# A nanobody against the XisI protein

The surface in question belongs to the XisI protein from Chloroflexota. It is a largely hydrophobic patch of strands and helix, bordered by loops rich in phenylalanine, proline and threonine, and the binder covering it is a nanobody of 119 residues.

Target sequence: MDRIDDYVEVVRHAVADYANATTFQASTFFSQDDEHDIYSVIVVPDLPRPFPARVVVMARIVGENIVIDEDTTDRPLYEALLRRGIPREKIILAYAGEQPPASN

Starting nanobody: QVKLEESGGGLVQAGRSLRLSCAASEHISSYEVLGWFRQAPGKERESVAVILVESDSTSYADSVKGRFTISRDNAKKTLYLQMNSLKPEDTAVYYCAAFNVFTLSKSSWGQGTQVTVSS

Here is the predicted structure of the unmutated complex.
């Protein structure tokens, strides 16, 4: 439960806000996996096939880092996290090719 | 945002054809989805035909398959809907749209053009 205090709640709330976006011809769903500290938003298009569902935002808490695995939005999650007080050095933009700090 | 303007609607007898055009203010190939939608009185807006820009794949509502054809001309920034063998049930306001589903950005819509099919 320690991880739920500061970082987990900030990340969960920031990711969940994307599921509040107005979507036309699509449904958006917030999804979480508490066991692995994964928070995501999935878009399910309401269009004739073939238009697959996709994860549009995904963040994980890994140790003391926040790893953003996916962000296809026009409002980057990392900026939302910065506004909520998370230091930039804690944020790893995996979708953009950043790597977590190496283990010593 | 792209501006979209539909034209080509009107009153037509059942069994006849119409071609709708949608002029765009910018290149339509920069969007994920291009489509035609329609709304009949008292009904919800429904998808008629869409193009997935990346693959150039098309999809149609079951009610229009074999009768309607969506196409585009990127050089002219125009989306088309060829409507053949029209039925009274096709009576609706027709809208074109260009949008990106996965950016969670706002979609762009035209003002609509009325198609009325008399029996």
């Amino acid at each position: 439960m320690d991880r739920i205090d500061d970082y987990v709640e900030v990340v969960r709330h920031a990711v969940a806000d994307y599921a509040n976006a107005t979507t036309f011809q699509a449904s958006t769903f917030f999804s979480q996996d508490d066991e692995h500290d994964i928070y995501s938003v999935i878009v399910v298009p309401d269009l004739p096939r073939p238009f697959p569902a996709r994860v549009v935002v995904m963040a994980r808490i890994v140790g003391e880092n926040i790893v953003i695995d996916e962000d296809t939005t026009d409002r980057p999650l990392y900026e939302a996290l910065l506004r909520r007080g998370i230091p930039r050095e804690k944020i790893i933009l995996a979708y953009a090719g950043e790597q977590p700090p190496a283990s010593n | 945002q792209v501006k979209l303007e539909e034209s080509g609607g009107g009153l037509v007898q059942a069994g006849r054809s119409l071609r709708l055009s949608c002029a765009a203010s910018e290149h339509i190939s920069s969007y994920e989805v291009l489509g035609w939608f329609r709304q009949a009185p008292g009904k919800e807006r429904e998808s008629v035909a869409v193009i997935l820009v990346e693959s150039d794949s098309t999809s149609y509502a079951d009610s229009v398959k074999g009768r309607f054809t969506i196409s585009r001309d990127n050089a002219k920034k125009t989306l088309y809907l060829q409507m053949n063998s029209l039925k009274p049930e096709d009576t609706a306001v027709y809208y074109c749209a260009a949008f990106n589903v996965f950016t969670l950005s706002k979609s762009s819509w035209g003002q609509g053009t009325q198609v009325t099919v008399s029996s």

Numbering runs sequentially along each chain and follows no antibody scheme. Every structure and every effect on binding described here comes from computation, not from experiment.

At the start, the binder's third complementarity-determining loop, CDR3, lays V101, F102 and L104 across the patch. CDR1 and CDR2 meet the target loop bearing L47, P48 and F51, while framework residues F37 and W109 touch target F24. Each trial mutates the working design, meaning the best nanobody so far, and only improvements are carried forward.

## CDR3 and the CDR2 flank

Is V to R at position 101, in CDR3, a gain or a loss for binding, in your view?

Result: seemingly a large loss, as predicted. Binder V101 rests against target P45 and F51, whereas the arginine variant cannot be placed reliably. A long, charged side chain probably suits these nonpolar neighbours badly.

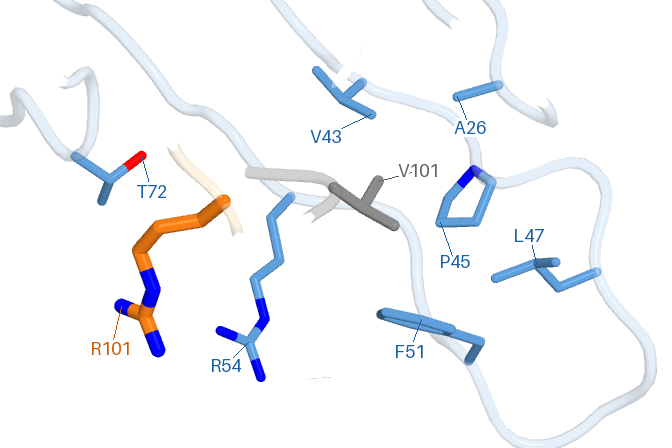
V to R at position 101, laid onto the earlier pose, with the old side chain gray, the new one orange and target residues, including P45, F51 and R54, blue. Only one of the repeated predictions is pictured each time, with dashes for its possible hydrogen bonds; some don't hold up in repeat predictions, and the text doesn't count them.

With S to Y at position 57 and S to D at position 107, is the nanobody a tighter or a looser binder?

Result: tighter, by prediction, and this becomes the working design. Neither serine offers much contact. Now Y57 in CDR2 lies against target P48, and D107 in CDR3 hydrogen-bonds to the backbone of target F24, although binder F37 loses target Q25. Either mutation, or both, could supply the gain.

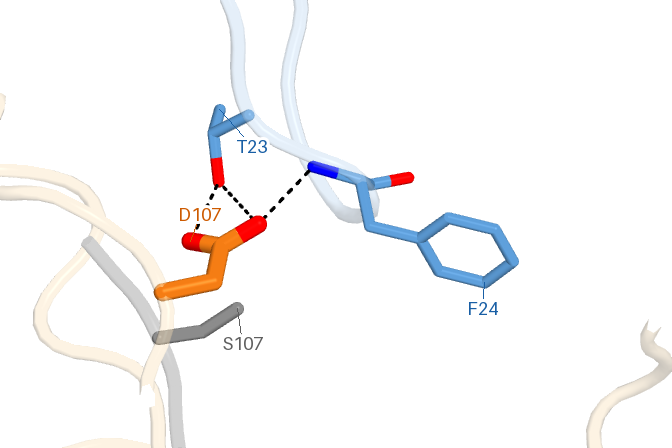
S to D at position 107, beside target T23 and F24.

Which direction does binding move with L to I at position 104 and D to Y at position 107?

Result: steeply downward in the model. Binder L104 sits among target Y18, A21, V56 and T73, and D107 holds the target backbone. The variant finds no dependable binding position. Isoleucine's different branching or the missing carboxylate could be responsible.

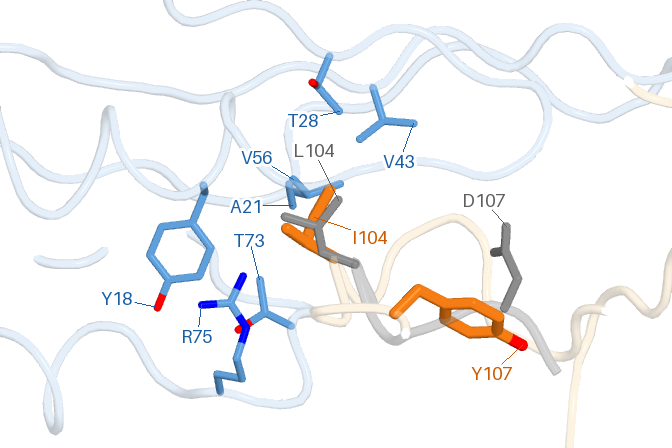
L to I at position 104 and D to Y at position 107, with target Y18, A21, V56 and T73.

How does F to Q at position 102, together with S to D at position 105, look for binding?

Result: very poor; predicted binding deteriorates sharply. Binder F102 touches target V43, P45, F51, R54 and V56, while S105 only grazes target D74. The variant's placement is uncertain, so we can only suspect the lost ring, or a new negative charge near that target aspartate.

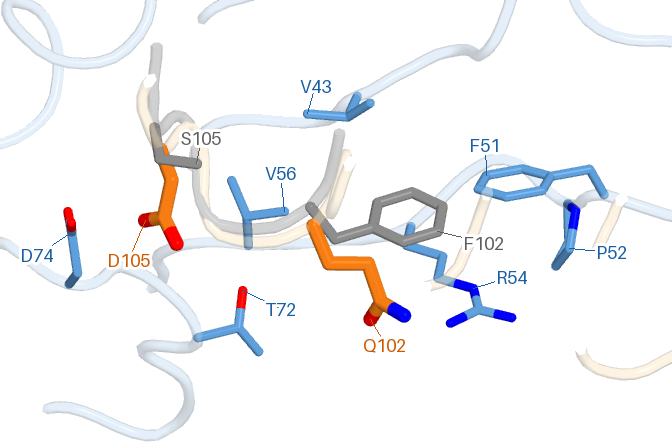
F to Q at position 102 and S to D at position 105, with target V43, F51, R54 and D74.

## CDR1, CDR2 and the target loop around F24

Would you call V to L at position 33, in CDR1, a gain or a loss?

Result: a large predicted gain, and L33 joins the working design. Valine touches target L47 and F51; leucine keeps F51 and reaches Q25 instead of L47. Binder F37, R45 and L52 pick up target Q25, F24 and P50 respectively, while Y57 and S59 leave target P48. One extra carbon seems to reseat the nanobody between the two target loops.

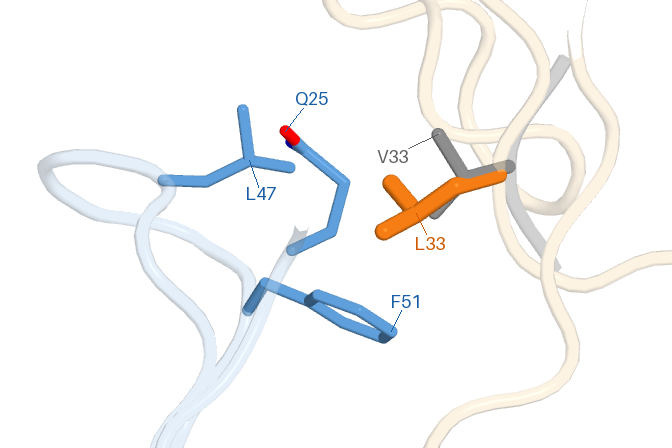
V to L at position 33, among target Q25, L47 and F51.

Relative to the working design, do E to L at position 32 and S to K at position 59 make a tighter or a looser binder?

Result: much looser, as computed. Binder E32 leans on target F51 and S59 brushes target L47, but neither replacement holds a steady contact. Binder L33 and F37 also lose target Q25, and R45 loses target F24, suggesting a disturbance well beyond the mutated sites.

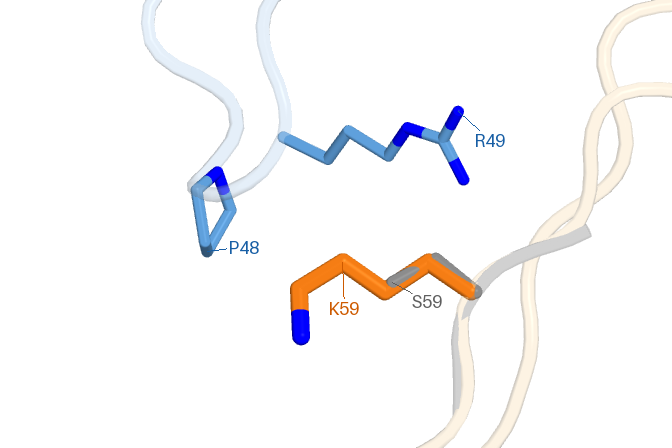
S to K at position 59, with the old binder laid onto the new pose, near target P48 and R49.

Which way does binding move with D to Q at position 107?

Result: far downward, by prediction. In the working design, D107 now hydrogen-bonds to both target T23 and the backbone of F24. Glutamine touches both residues but makes neither bond. The short carboxylate probably puts its oxygens where this loop can donate to them, which the longer amide does not.

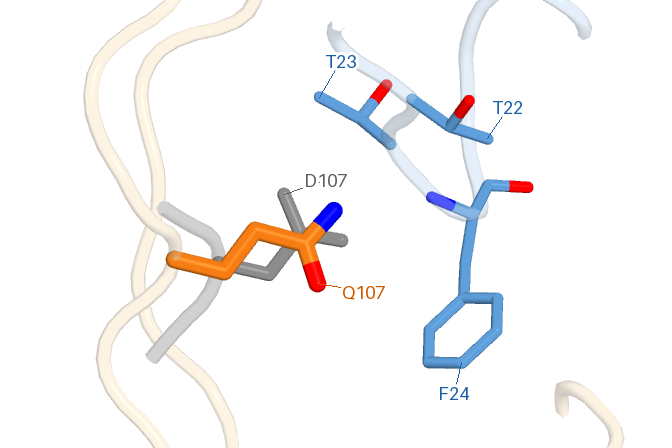
D to Q at position 107, beside target T22, T23 and F24.

## The hydrophobic patch and its rim

How does V to M at position 101 look for binding?

Result: unremarkable, with predicted binding about unchanged, so the working design keeps valine. V101 now touches target A26, V43 and F51, whereas methionine touches Q25, A26 and P45. This looks like an even trade between hydrophobic side chains.

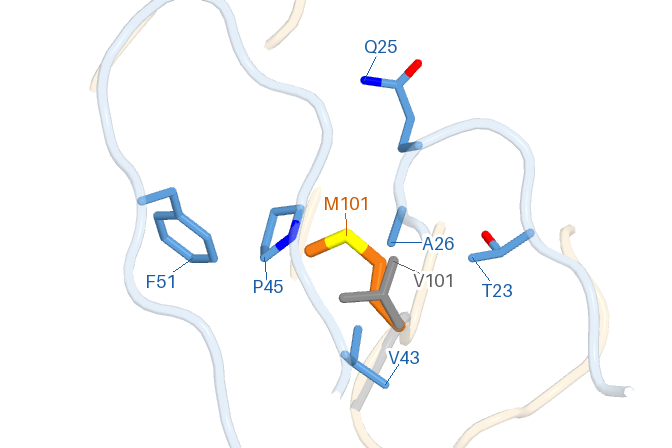
V to M at position 101, among target Q25, A26, V43, P45 and F51.

Is T to N at position 103, in CDR3, a gain or a loss, would you say?

Result: seemingly a loss, in the model. Both residues rest on target T73 and form a backbone-to-backbone hydrogen bond with target D74. The contacts do not explain the difference.

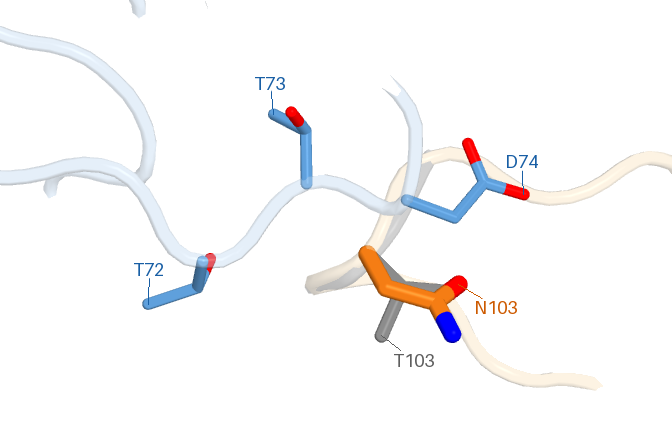
T to N at position 103, alongside target T72, T73 and D74.

Does V to I at position 50, in CDR2, give a tighter or a looser binder?

Result: looser, as modelled. Either side chain meets target L47, but with isoleucine, binder L52 loses target P50. The added bulk may nudge CDR2 without earning a new partner.

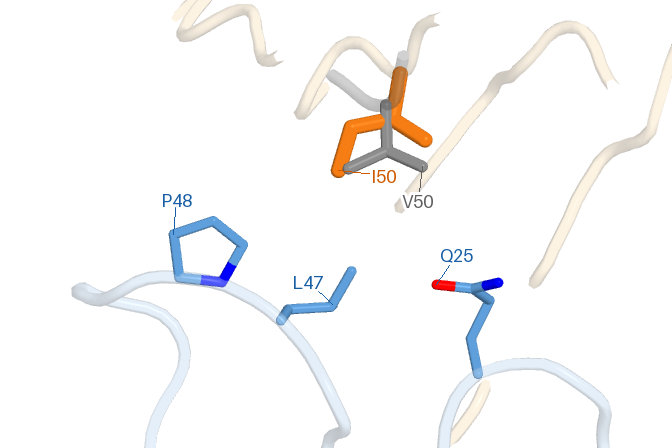
V to I at position 50, near target Q25, L47 and P48.

Where does binding go with F to W at position 102?

Result: downward, by prediction. Tryptophan keeps phenylalanine's partners, including the backbone hydrogen bond to target T72. Yet binder L52 loses target P50 and V101 loses target F51, so the larger ring may fit at its neighbours' expense.

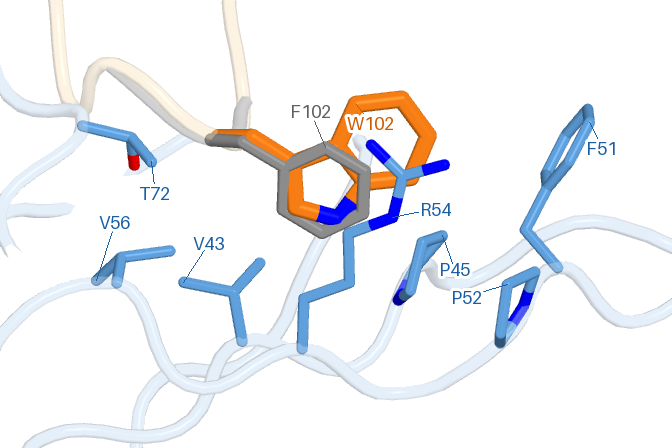
F to W at position 102, among target V43, P45, F51, R54 and V56.

How do S to Q at position 59 and L to F at position 104 look for binding?

Result: very poor; computed binding falls a long way. Binder Q59 reaches target P48, and F104 gives up target A21 while adding T23, T28 and V43. Meanwhile binder L33 loses target Q25 and F51, and R45 loses target F24. New local contacts apparently fail to repay losses elsewhere, though neither mutation can be singled out.

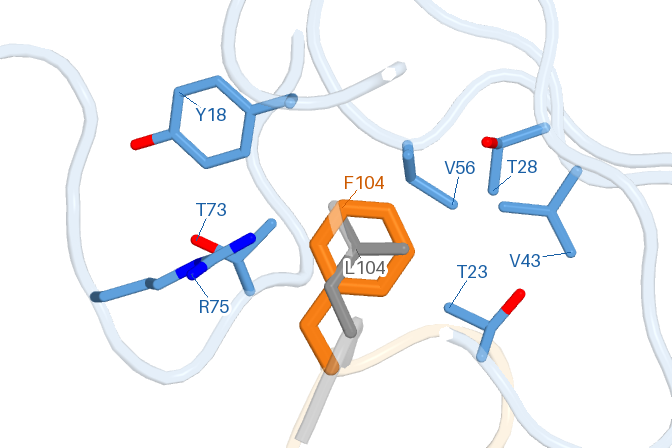
L to F at position 104, among target Y18, T23, T28, V43 and V56.

Do you expect a gain or a loss from D to W at position 107?

Result: a large predicted loss. Tryptophan lies against target F24, but the hydrogen bonds to that loop vanish, and CDR2 contacts shift from target P50 to P48. As with glutamine, touching the loop seems no substitute for bonding to it.

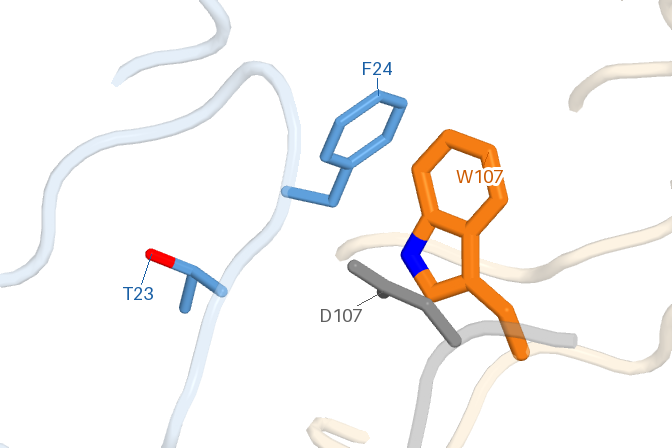
D to W at position 107, beside target T23 and F24.

Is the binder tighter or looser with F to M at position 102?

Result: looser, in the calculation. Methionine keeps target R54 and V56 and the backbone bond to T72, but loses V43, P45 and F51. A flexible hydrophobic chain apparently cannot cover what the flat ring covers.

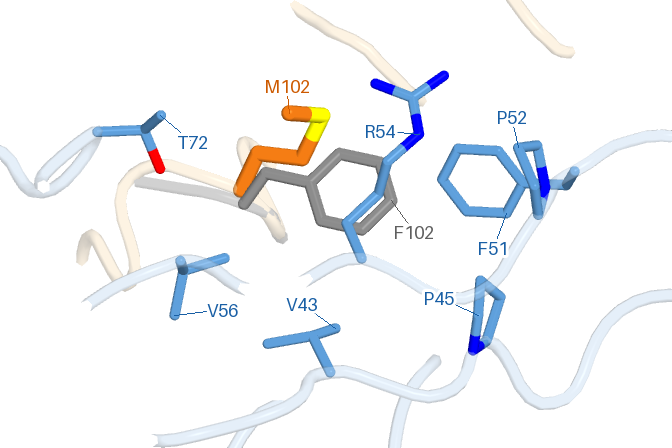
F to M at position 102, with target V43, P45, F51, R54 and V56.

## Around target F51, R54 and Q25

Which direction does binding move with L to A at position 52 and V to M at position 101?

Result: upward, by prediction, and both mutations enter the working design. Binder A52 keeps leucine's partners, target P50 and F51. M101 retains target A26 and F51 and exchanges V43 for Q25 and P45. Since methionine alone makes little difference, the gain seems to need alanine, by itself or in partnership. Perhaps a smaller side chain lets the target loop settle more comfortably.

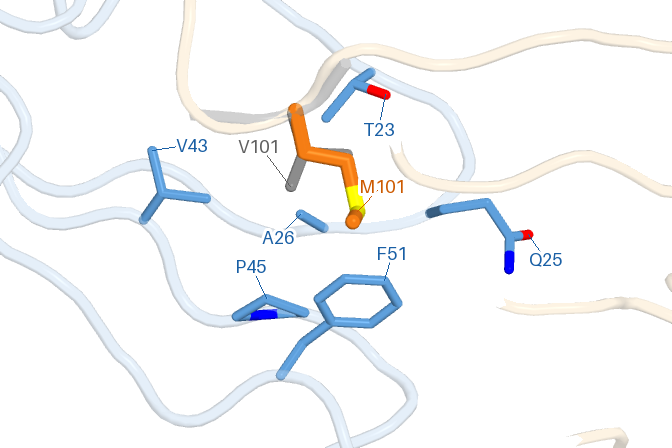
V to M at position 101, with target Q25, A26, P45 and F51.

How does F to R at position 102 look for binding?

Result: very poor; modelled binding deteriorates greatly. Arginine touches target T72 and keeps the backbone bond there, but abandons the ring's packing and brings a positive charge close to target R54. A new salt bridge from binder E32 to R54 apparently cannot compensate.

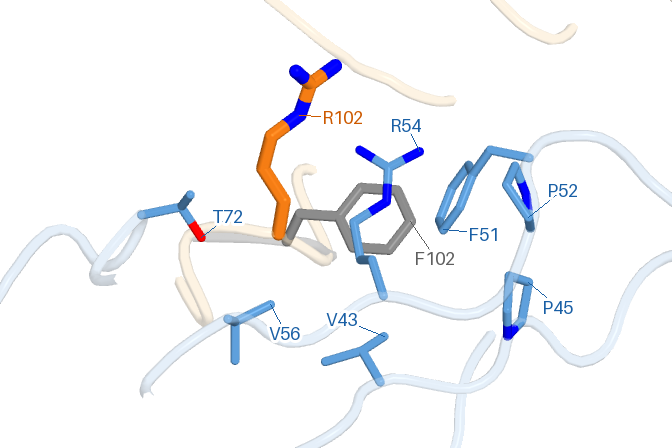
F to R at position 102, near target F51, R54 and T72.

What is your verdict on F to T at position 102, gain or loss?

Result: a large loss, as computed. Like methionine, threonine retains target R54, V56 and the bond to T72 while losing V43, P45 and F51. Binder E32 also slips off target F51. Threonine is probably too small and polar for this space.

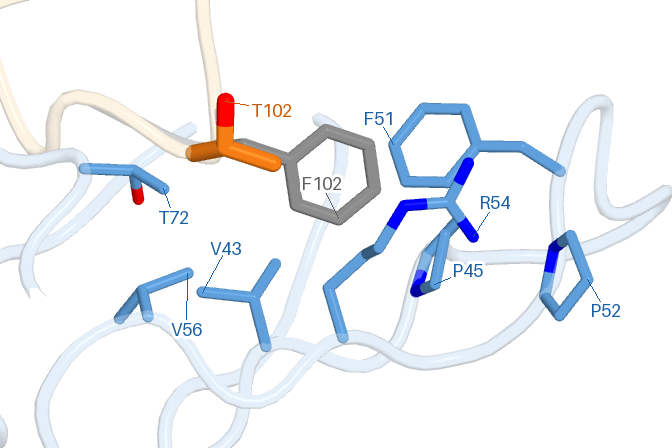
F to T at position 102, with target V43, P45, F51, R54 and V56.

With F to A at position 99 and D to S at position 107, both in CDR3, is binding tighter or looser?

Result: far looser, by prediction. Binder F99 spans target F24 and Q25, whereas alanine meets only F24. Serine merely skims target T23 and F24, without aspartate's hydrogen bonds. Neighbouring contacts reshuffle too, and because both mutations affect the same target loop, their shares cannot be separated.

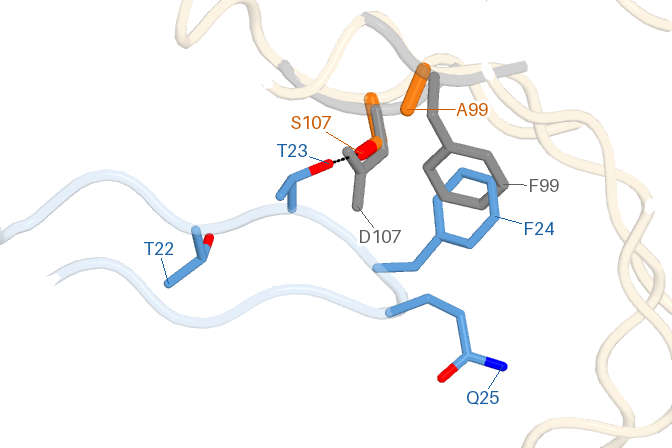
F to A at position 99 and D to S at position 107, beside target T23, F24 and Q25.

Which way does binding move with F to L at position 99 and M to V at position 101?

Result: sharply downward in the model. Binder L99 keeps target Q25 but loses F24, and V101 touches only target A26. Binder A52 also leaves target P50, and D107 stops packing against target T23. Valine is tolerated in earlier designs, which casts suspicion on the lost ring, but those designs lack A52, so the cause remains open.

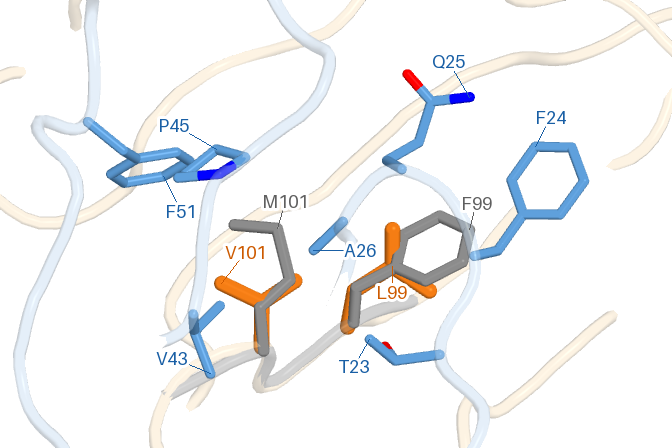
F to L at position 99 and M to V at position 101, with target F24, Q25, A26 and F51.

## The whole interface

The best design overall carries V to L at position 33, L to A at position 52, S to Y at position 57, V to M at position 101 and S to D at position 107. It is predicted to bind far better than the starting nanobody, and its interface is modelled with confidence.

Final nanobody: QVKLEESGGGLVQAGRSLRLSCAASEHISSYELLGWFRQAPGKERESVAVIAVESDYTSYADSVKGRFTISRDNAKKTLYLQMNSLKPEDTAVYYCAAFNMFTLSKDSWGQGTQVTVSS

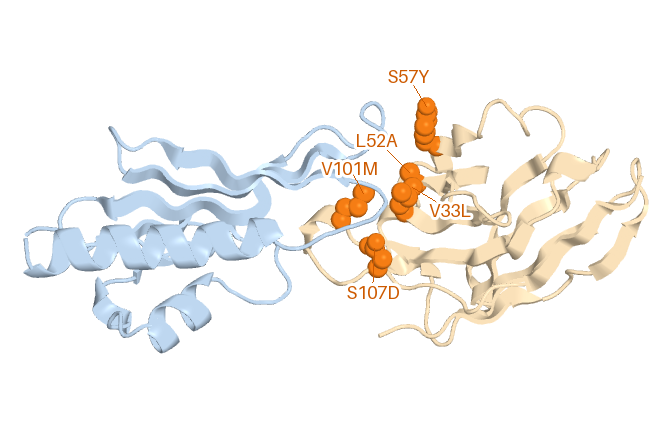
The final complex, with the target pale blue, the binder pale orange and the side chains that differ from the start as orange spheres.

So what does this target want from a binder? At the centre, the predictions favor a hydrophobic CDR3. Phenylalanine at 102, against target V43, P45, F51, R54 and V56, outperforms every replacement tried. Beside it, they favor methionine at 101 (valine does about as well alongside L52), threonine at 103 along target T73 and D74, and leucine at 104 against target Y18, although 104 is tested only in paired mutations.

At the rim, they favor aspartate at 107, hydrogen-bonded to target T23 and the F24 backbone, with binder F37, F99 and W109 gathered around F24. Leucine at 33 bridges target Q25 and F51, valine suffices at 50, and alanine at 52 suits target P50 and F51 when M101 is present.

The predictions discourage arginine at 101 or 102, giving up or enlarging the ring at 102, and trading the hydrogen bonds at 107 for bulk. They also suggest judging each new contact by what happens to the rest of the nanobody's hold on the two target loops.